The starting design is a 76-residue minibinder against a MerR family transcriptional regulator from Actinomycetes, possibly just one domain of that protein.

Target: MNEGSLDIAEVARRSGLAPSALRFYEKKELITSAGRNGLRRTYRPDVLERLELITCARGAGFSIAEISRFLVARPGDPDLRVRMAARARALDEQIGRLSRLRDSLRHAAVCDHEPIVECPDFKQAIGNEPAGREDGHRGPVHTAGADVMARPNGSRSNPVNLGGQS

Starting binder: SEEEEAEELDLLLDILEEEPEFFEGYEDLEFEELEEAFKLLEKYGKMFVKYLRDNGITVTKEEVKDAFLAFVEKNQ

Structure prediction before any mutation:
């Protein structure tokens, strides 16, 4: 066994990714095969660390194109620094939205109002701030995202949904 | 065997992805949708290989794409 290569099935098992995902990432030049053993692609073992990076970056919301650029960027690349900072700010905004949703759910779980939609804190969380001048306070942070959480399910066994992706 | 199934699936996917459009649109999918698309591709690929083997069917490289797509449509 050449310790410098793993076949695609072994990489898939160890990374938790489907073999077709590995083929796709190779097609997009995010990973590179080391060669073939017969018909089967082989990879260097360090591909596993590359795949962890790719998976993490995809989970953080980077596009395939952005990841491709990051994989070849040199340290200190100004464009890379700008994009990383922008993504971190976007994540901060997402964390804020999720925190408000979490707080709204916690409140709904213990709220004495019946129905919950009559709760003042809940109405404020799902509505817009009353007047344009809010005190910007943090304590009772609630979000209007509760309806999104009620979507049928997150498992997308459905085919591609081409509507409005941007 | 499981190794033979994996090799046959690997060969199938190699042939299919030679088409430049095979993964068209995949980069536009959300992360979870992309993962599901890969799972479905693996599922139908395995079913197709088994179908060919169980029925003694041989397809040429030129036939495999259309045969696979027809198989997927029939089995959705």
């Amino acid at each position: 066994m050449n310790e410098g290569s793993l076949d695609i099935a072994e990489v898939a098992r160890r990374s938790g990714l489907a073999p077709s995902a590995l083929r796709f990432y190779e097609k997009k030049e995010l990973i590179t095969s080391a060669g073939r053993n017969g018909l089967r692609r082989t990879y260097r073992p360090d591909v596993l660390e590359r795949l962890e990076l790719i998976t993490c970056a995809r989970g953080a919301g980077f596009s395939i194109a952005e990841i491709s650029r990051f994989l070849v960027a040199r340290p200190g690349d100004p464009d890379l620094r700008v994009r990383m900072a922008a993504r971190a700010r976007a994540l901060d905004e997402q964390i804020g939205r999720l925190s408000r949703l979490r707080d709204s759910l916690r409140h709904a779980a213990v709220c004495d109002h019946e129905p919950i939609v009559e709760c003042p804190d809940f109405k404020q969380a799902i509505g817009n701030e009353p007047a344009g001048r809010e005190d910007g306070h943090r304590g009772p942070v609630h979000t209007a995202g509760a309806d999104v959480m009620a979507r049928p399910n997150g498992s997308r066994s459905n085919p591609v949904n081409l509507g409005g992706q941007s | 065997s499981e190794e033979e199934e994996a090799e046959e699936l690997d060969l199938l996917l190699d042939i299919l992805e030679e088409e430049p459009e095979f993964f068209e649109g995949y980069e536009d999918l959300e992360f979870e949708e992309l993962e599901e698309a890969f799972k479905l591709l693996e599922k139908y690929g395995k079913m197709f290989v088994k179908y060919l083997r169980d029925n003694g069917i041989t397809v040429t490289k030129e036939e495999v794409k259309d045969a696979f797509l027809a198989f997927v449509e029939k089995n959705q």

The binder's acidic first helix faces target Arg23, Arg36, Arg40 and Arg41. The loop that follows lies over target Phe24, Lys27 and Lys28 and reaches Arg58, while the second helix rests against the target around Ser20. Every structure here, and every gain, loss or lack of effect, is estimated by computation rather than measured. Each variant carries two binder mutations and is compared with the parent, the best design up to that point.

What do A6E and F31Y do, given that Ala6 in the first helix only grazes target Arg40, and Phe31 in the second packs against target Arg58?

Prediction: The pair is expected to help, and this variant becomes the parent. In a shifted pose, Glu6 packs against Arg40 and forms a salt bridge with it, while Tyr31 keeps Arg58 and adds target Gly59. The new charge pair is a plausible reason, though both mutations may contribute.

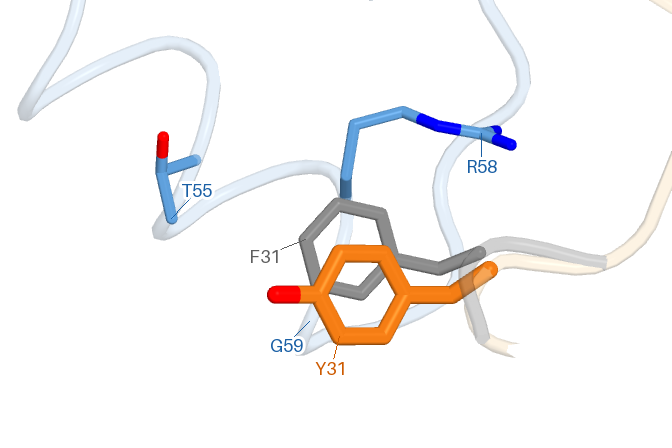
F31Y beside target Thr55, Arg58 and Gly59, with the old side chain gray, the new one orange and target residues blue. Throughout, dashed lines are the polar contacts of just the one model drawn; the description keeps to bonds found in a majority of the models.

In the binder's loop, Gly25 has no steady target contact and Glu30 only brushes target Arg58. What follows from G25S and E30N?

Prediction: They are predicted to diminish binding, and no reliable pose emerges. Glycine allows backbone angles that serine disfavors, so the loop's shape may suffer, but the contacts offer no explanation.

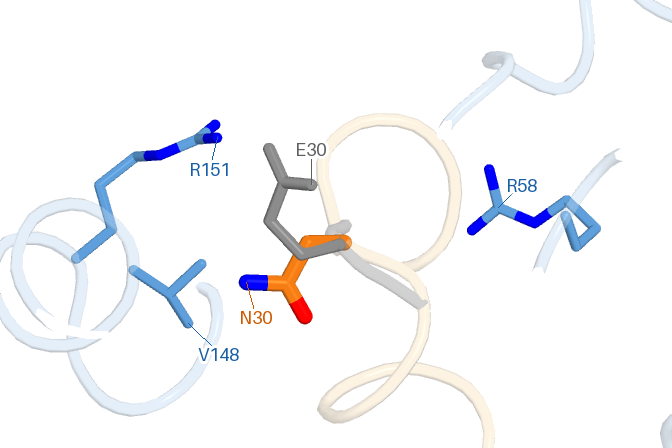
E30N with target Arg58, Val148 and Arg151.

Loop residues Glu21 and Asp28 have no lasting contact with the target. How do E21N and D28W fare?

Prediction: This variant is expected to hurt. Neither new residue engages the target, but the pose moves and binder Glu6 stops packing against target Arg40. The cause may be indirect, such as an altered loop or less negative charge near a basic surface.

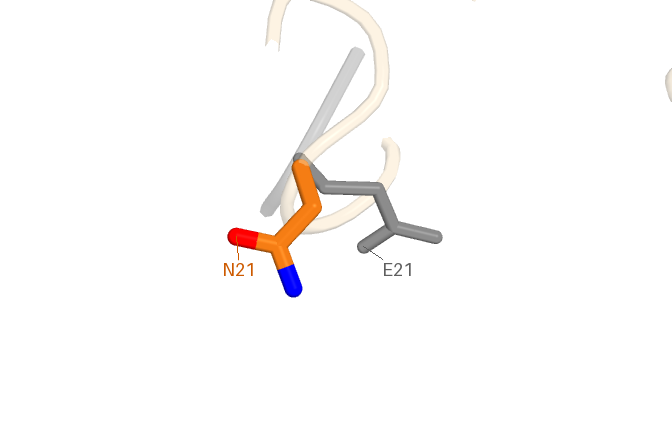
E21N, with no target residue near enough to draw.

What about L34Q and E42D in the second helix? Leu34 barely reaches target Phe24 and Arg58. Glu42 packs against target Ala18, Pro19 and Ser20, and hydrogen-bonds to Ser20, including its backbone.

Prediction: Together they are predicted to boost binding, and both are carried forward. As the pose adjusts, Gln34 hydrogen-bonds to Arg58, which a leucine side chain cannot do. The shorter Asp42 gives up Ala18 but keeps Pro19 and the Ser20 bonds. The added polar contact may explain the gain, though neither mutation is tested alone.

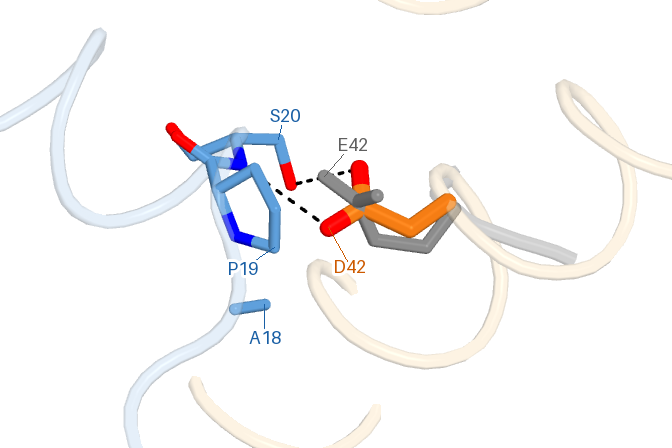
E42D against target Ala18, Pro19 and Ser20.

Leu13 in the first helix packs against target Arg23. Phe38 in the second covers target Ser20, Ala21 and Phe24, with a backbone hydrogen bond to Ser20. What is the effect of L13E with F38V?

Prediction: Binding is predicted to diminish sharply, with no dependable pose. Glutamate could in principle pair with arginine, but it replaces a nonpolar surface, and valine may be too short to fill phenylalanine's place.

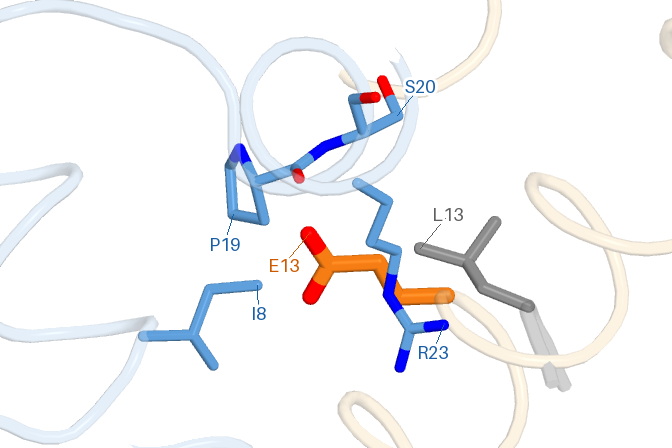
L13E near target Ile8, Pro19, Ser20 and Arg23.

What happens with D10W and E35Y? First-helix Asp10 forms salt bridges with target Arg23 and Arg40 and a backbone hydrogen bond with Arg23. Second-helix Glu35 skims target Leu17, Ala21 and Tyr25.

Prediction: Little change is expected, so the parent stays. In a shifted pose, Trp10 packs against target Ile8, Pro19 and Leu39, while Tyr35 meets Leu17 and hydrogen-bonds to the backbone of target Gly16. These new contacts may offset the lost salt bridges.

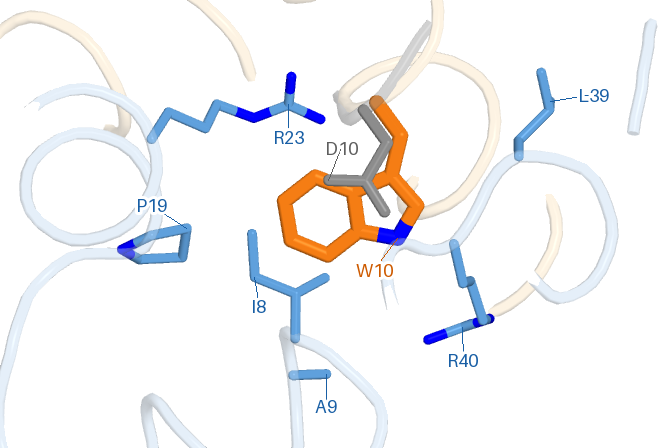
D10W among target Ile8, Pro19, Arg23, Leu39 and Arg40.

Glu17 in the first helix packs against target Arg23, forms salt bridges with it and Arg41, and makes a backbone hydrogen bond with target Lys27. Loop residue Glu27 pairs with target Lys28 and touches Ile64. Do E17A and E27D matter?

Prediction: Their expected effect is neutral. Ala17 retains only the Lys27 bond, and Asp27 only the Lys28 salt bridge. The binder moves, its Glu19 gaining a backbone bond with Lys27 and its Asp42 losing packing against target Pro19 and Ser20. Glu17's salt bridges appear dispensable here.

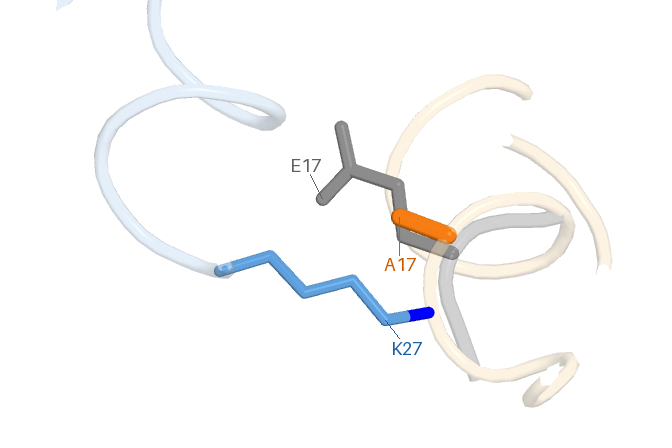
E17A next to target Lys27.

How does the binder respond to E17S, at that same arginine-facing position, plus E30I at the loop position that brushes target Arg58?

Prediction: Binding is predicted to stay about level. Ser17 keeps the packing against target Arg23 and the Lys27 bond, and Ile30 hardly meets Arg58. The pose shifts, with the same changes at binder Glu19 and Asp42 as in the previous variant. Neither position seems to require an acid.

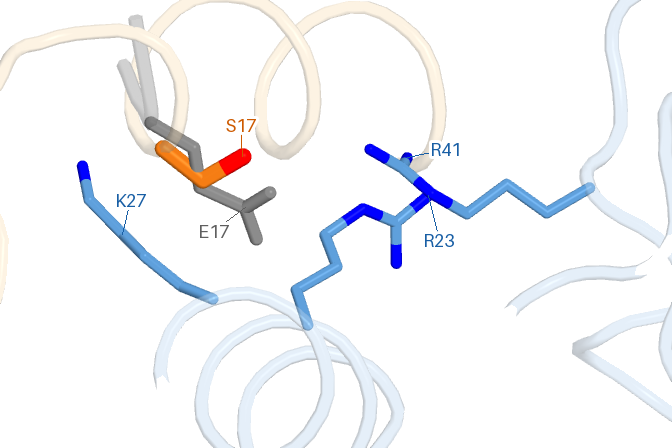
E17S with target Arg23, Lys27 and Arg41.

Loop residue Leu29 makes a backbone hydrogen bond with target Arg58, and Asp42 holds target Pro19 and Ser20. Where do L29Y and D42G lead?

Prediction: They are expected to hurt badly, leaving no credible pose. Glycine removes the carboxylate that meets Ser20 and tends to weaken helices, though the bulkier Tyr29 could also disturb the loop.

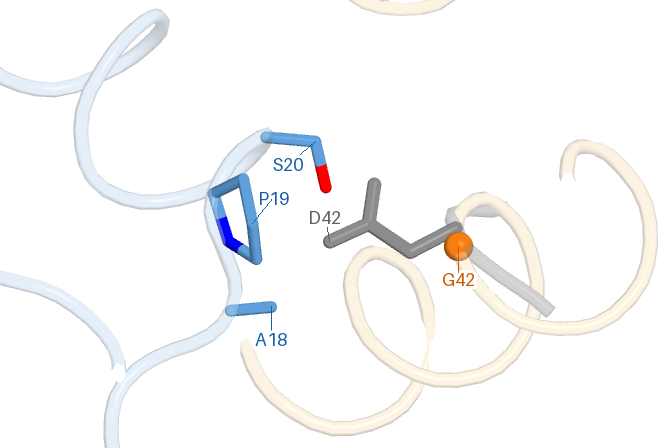
D42G near target Ala18, Pro19 and Ser20.

Suppose L13E is combined with F38P, replacing the leucine on target Arg23 and the phenylalanine over target Ser20, Ala21 and Phe24?

Prediction: This is predicted to diminish binding greatly, again without a trustworthy pose. Proline lacks the backbone NH that a helix uses and probably distorts the second helix. Since L13E accompanies both valine and proline at 38, its own share remains unclear.

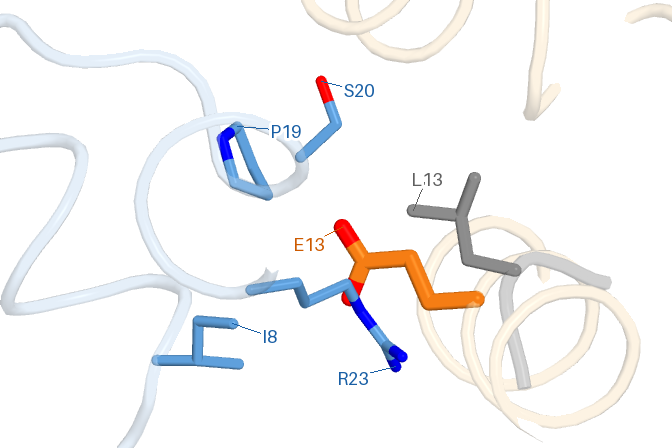
L13E shown with target Ile8, Pro19, Ser20 and Arg23.

First-helix Glu7 now only grazes target Arg40, while Tyr26 in the loop packs against target Phe24. What comes of E7S and Y26R?

Prediction: The mutations are expected to hurt. In a changed pose, Ser7 lightly touches target Leu39 and Arg40, and Arg26 leaves Phe24 to hydrogen-bond with the backbone of target Asp147 and Val148. Those bonds probably do not repay the lost aromatic packing.

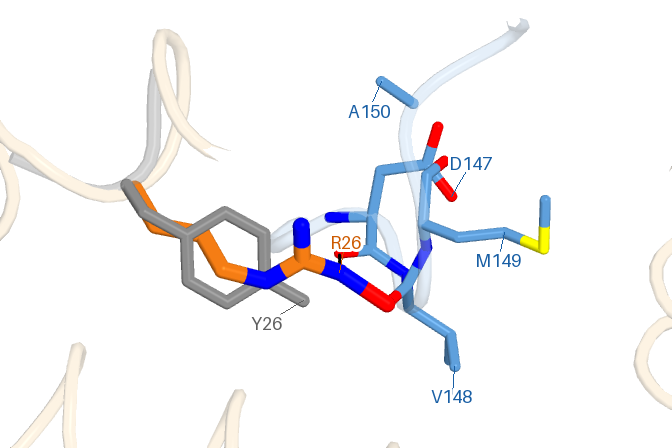
Y26R beside target Asp147, Val148, Met149 and Ala150.

What if D10F replaces the aspartate bridging target Arg23 and Arg40, while D42E lengthens the acid on target Pro19 and Ser20?

Prediction: No clear difference is expected. Phe10 packs against target Ile8, Pro19 and Arg40, and binder Glu7 picks up an Arg40 salt bridge as the pose shifts. Glu42 touches target Ala18 and Pro19 but lacks the Ser20 bonds. Gains and losses may cancel, and position 10 again accommodates a ring.

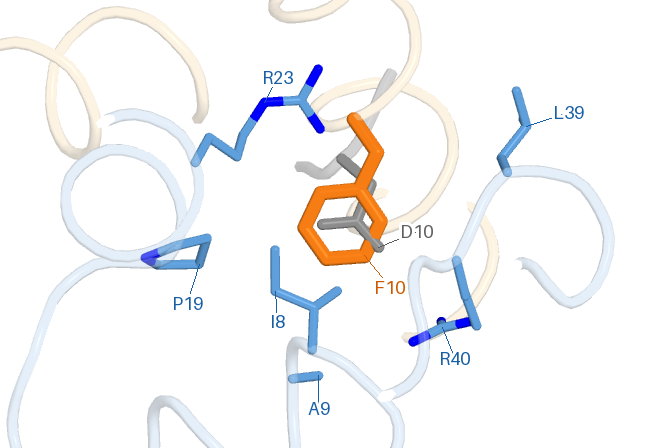
D10F among target Ile8, Pro19, Arg23, Leu39 and Arg40.

What results from L13F and F38L, which exchange the leucine on target Arg23 and the phenylalanine on target Ser20, Ala21 and Phe24?

Prediction: The exchange is predicted to boost binding, making this the new parent. Phe13 lies against Arg23, and Leu38 keeps all three packing partners, though not the backbone bond. In the adjusted pose, binder Asp10 gains packing against target Leu39 and Arg40, and binder Gln34 against Phe24. Arg23 loses its backbone bond with Asp10 and its salt bridge with binder Asp14. An aromatic face may suit arginine's flat, charged end, and leucine may fit more easily at 38, but their effects cannot be separated.

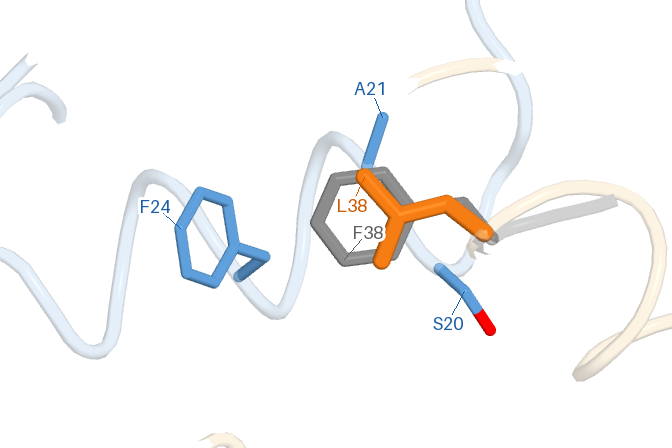
F38L against target Ser20, Ala21 and Phe24.

In this parent, Glu17 touches target Arg23, bonds to Lys27 and pairs with Arg41. Asp42 holds target Pro19 and Ser20 and also pairs with Arg23. What do E17Q and D42S bring?

Prediction: They are expected to hurt severely, and no convincing pose is found. Alanine and serine were tolerated at 17 in an earlier parent, so losing the acid at 42 is the likelier cause.

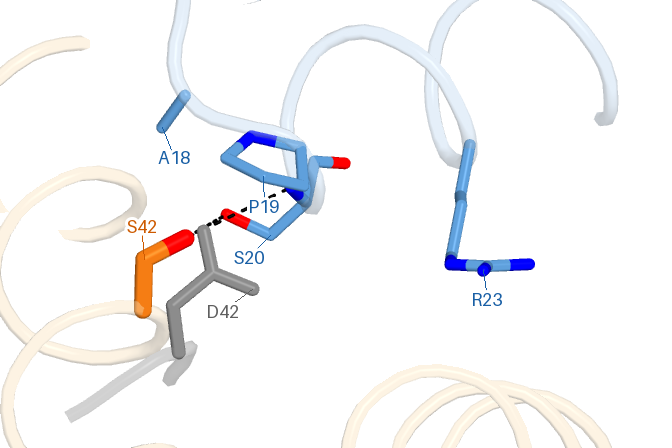
D42S near target Ala18, Pro19, Ser20 and Arg23.

First-helix Glu8 makes no steady target contact, whereas loop residue Phe23 packs against target Arg23, Phe24 and Lys27. How do E8A and F23Y compare with the parent?

Prediction: Expected binding is much the same. Ala8 stays clear of the target, and Tyr23 keeps Phe24 and Lys27 but loses Arg23. The pose shifts, bringing binder Glu7 against target Leu39. Either ring seems adequate at 23.

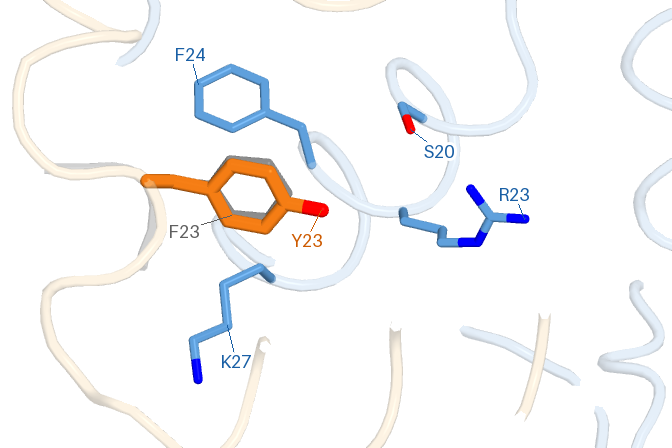
F23Y with target Ser20, Arg23, Phe24 and Lys27.

And F23Y, at that same packing site, together with E30P, where the loop's glutamate just reaches target Arg58?

Prediction: This is expected neither to help nor to hurt. Despite a shift in pose, Tyr23 again rests on target Phe24 and Lys27, and Pro30 remains marginal to Arg58. Tolerance of proline and isoleucine at 30 suggests that G25S was the likelier problem in its pairing with E30N.

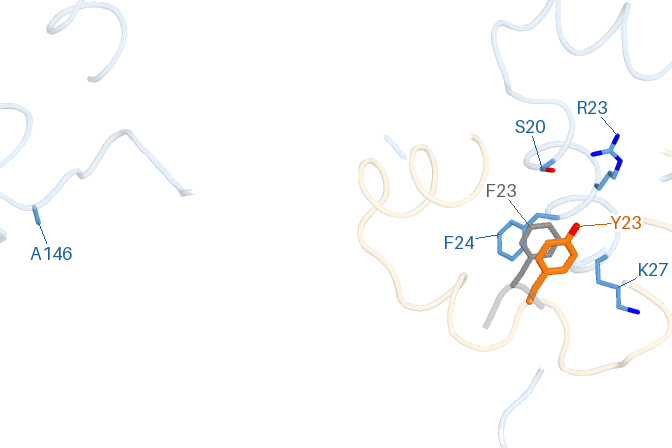
F23Y beside target Arg23, Phe24, Lys27 and Ala146.

Glu7 in the first helix scarcely meets target Leu39, and Tyr31 in the second packs against target Arg58 and Gly59. What do E7R and Y31F change?

Prediction: Binding is predicted to be essentially unaltered. In a shifted pose, Arg7 stays peripheral, while Phe31 keeps both partners and adds target Thr55. The tyrosine hydroxyl therefore seems unnecessary.

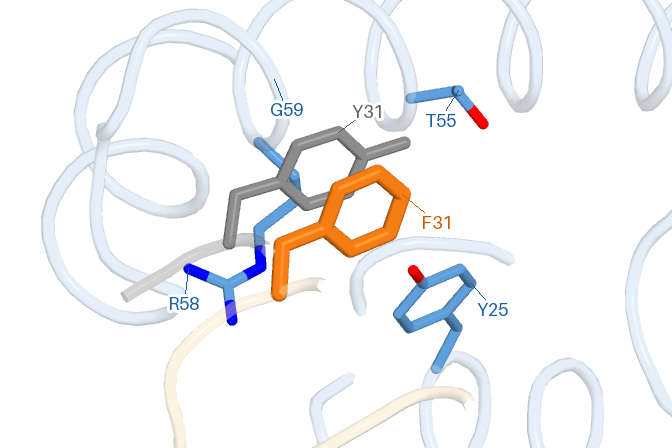
Y31F with target Tyr25, Thr55, Arg58 and Gly59.

The best design overall carries A6E, L13F, F31Y, L34Q, F38L and E42D. It is predicted to bind far better than the starting design, with a confidently modelled interface.

Final binder: SEEEEEEELDLLFDILEEEPEFFEGYEDLEYEEQEEALKLLDKYGKMFVKYLRDNGITVTKEEVKDAFLAFVEKNQ

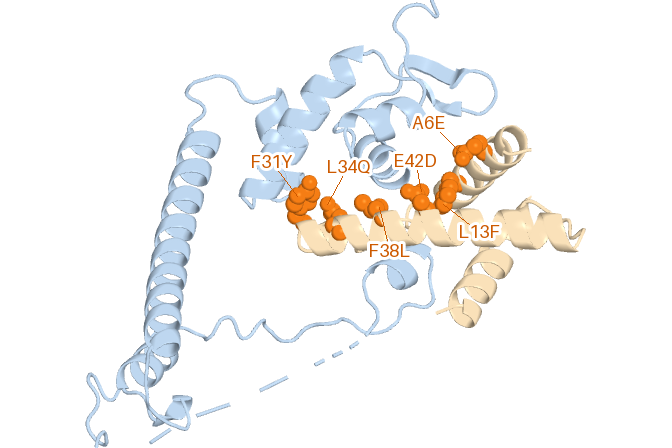
The final complex, with the target pale blue, the binder pale orange and side chains that differ from the start as orange spheres.

For this target, the predictions favor acids facing its arginines, combined with nonpolar packing around its Arg23 and Phe24. On the binder, Glu6, Asp10 and Asp14 supply salt bridges, although position 10 also accepts an aromatic ring and position 17 a small neutral residue. The best packing comes with Phe13 on target Arg23, aromatics at 23 and 26 on target Phe24, and Leu38 over target Ser20, Ala21 and Phe24. Target Arg58 is well served by a ring at binder position 31, a glutamine at 34 and the backbone bond at 29. Binder position 42 favors an acid, with aspartate bonding to target Ser20 in the best design.

The predictions argue most strongly against glycine or serine at 42, and against glutamate at 13 combined with valine or proline at 38. They also discourage arginine at 26 and the loop mutations G25S, E21N, D28W and L29Y, though each was seen only alongside a second mutation.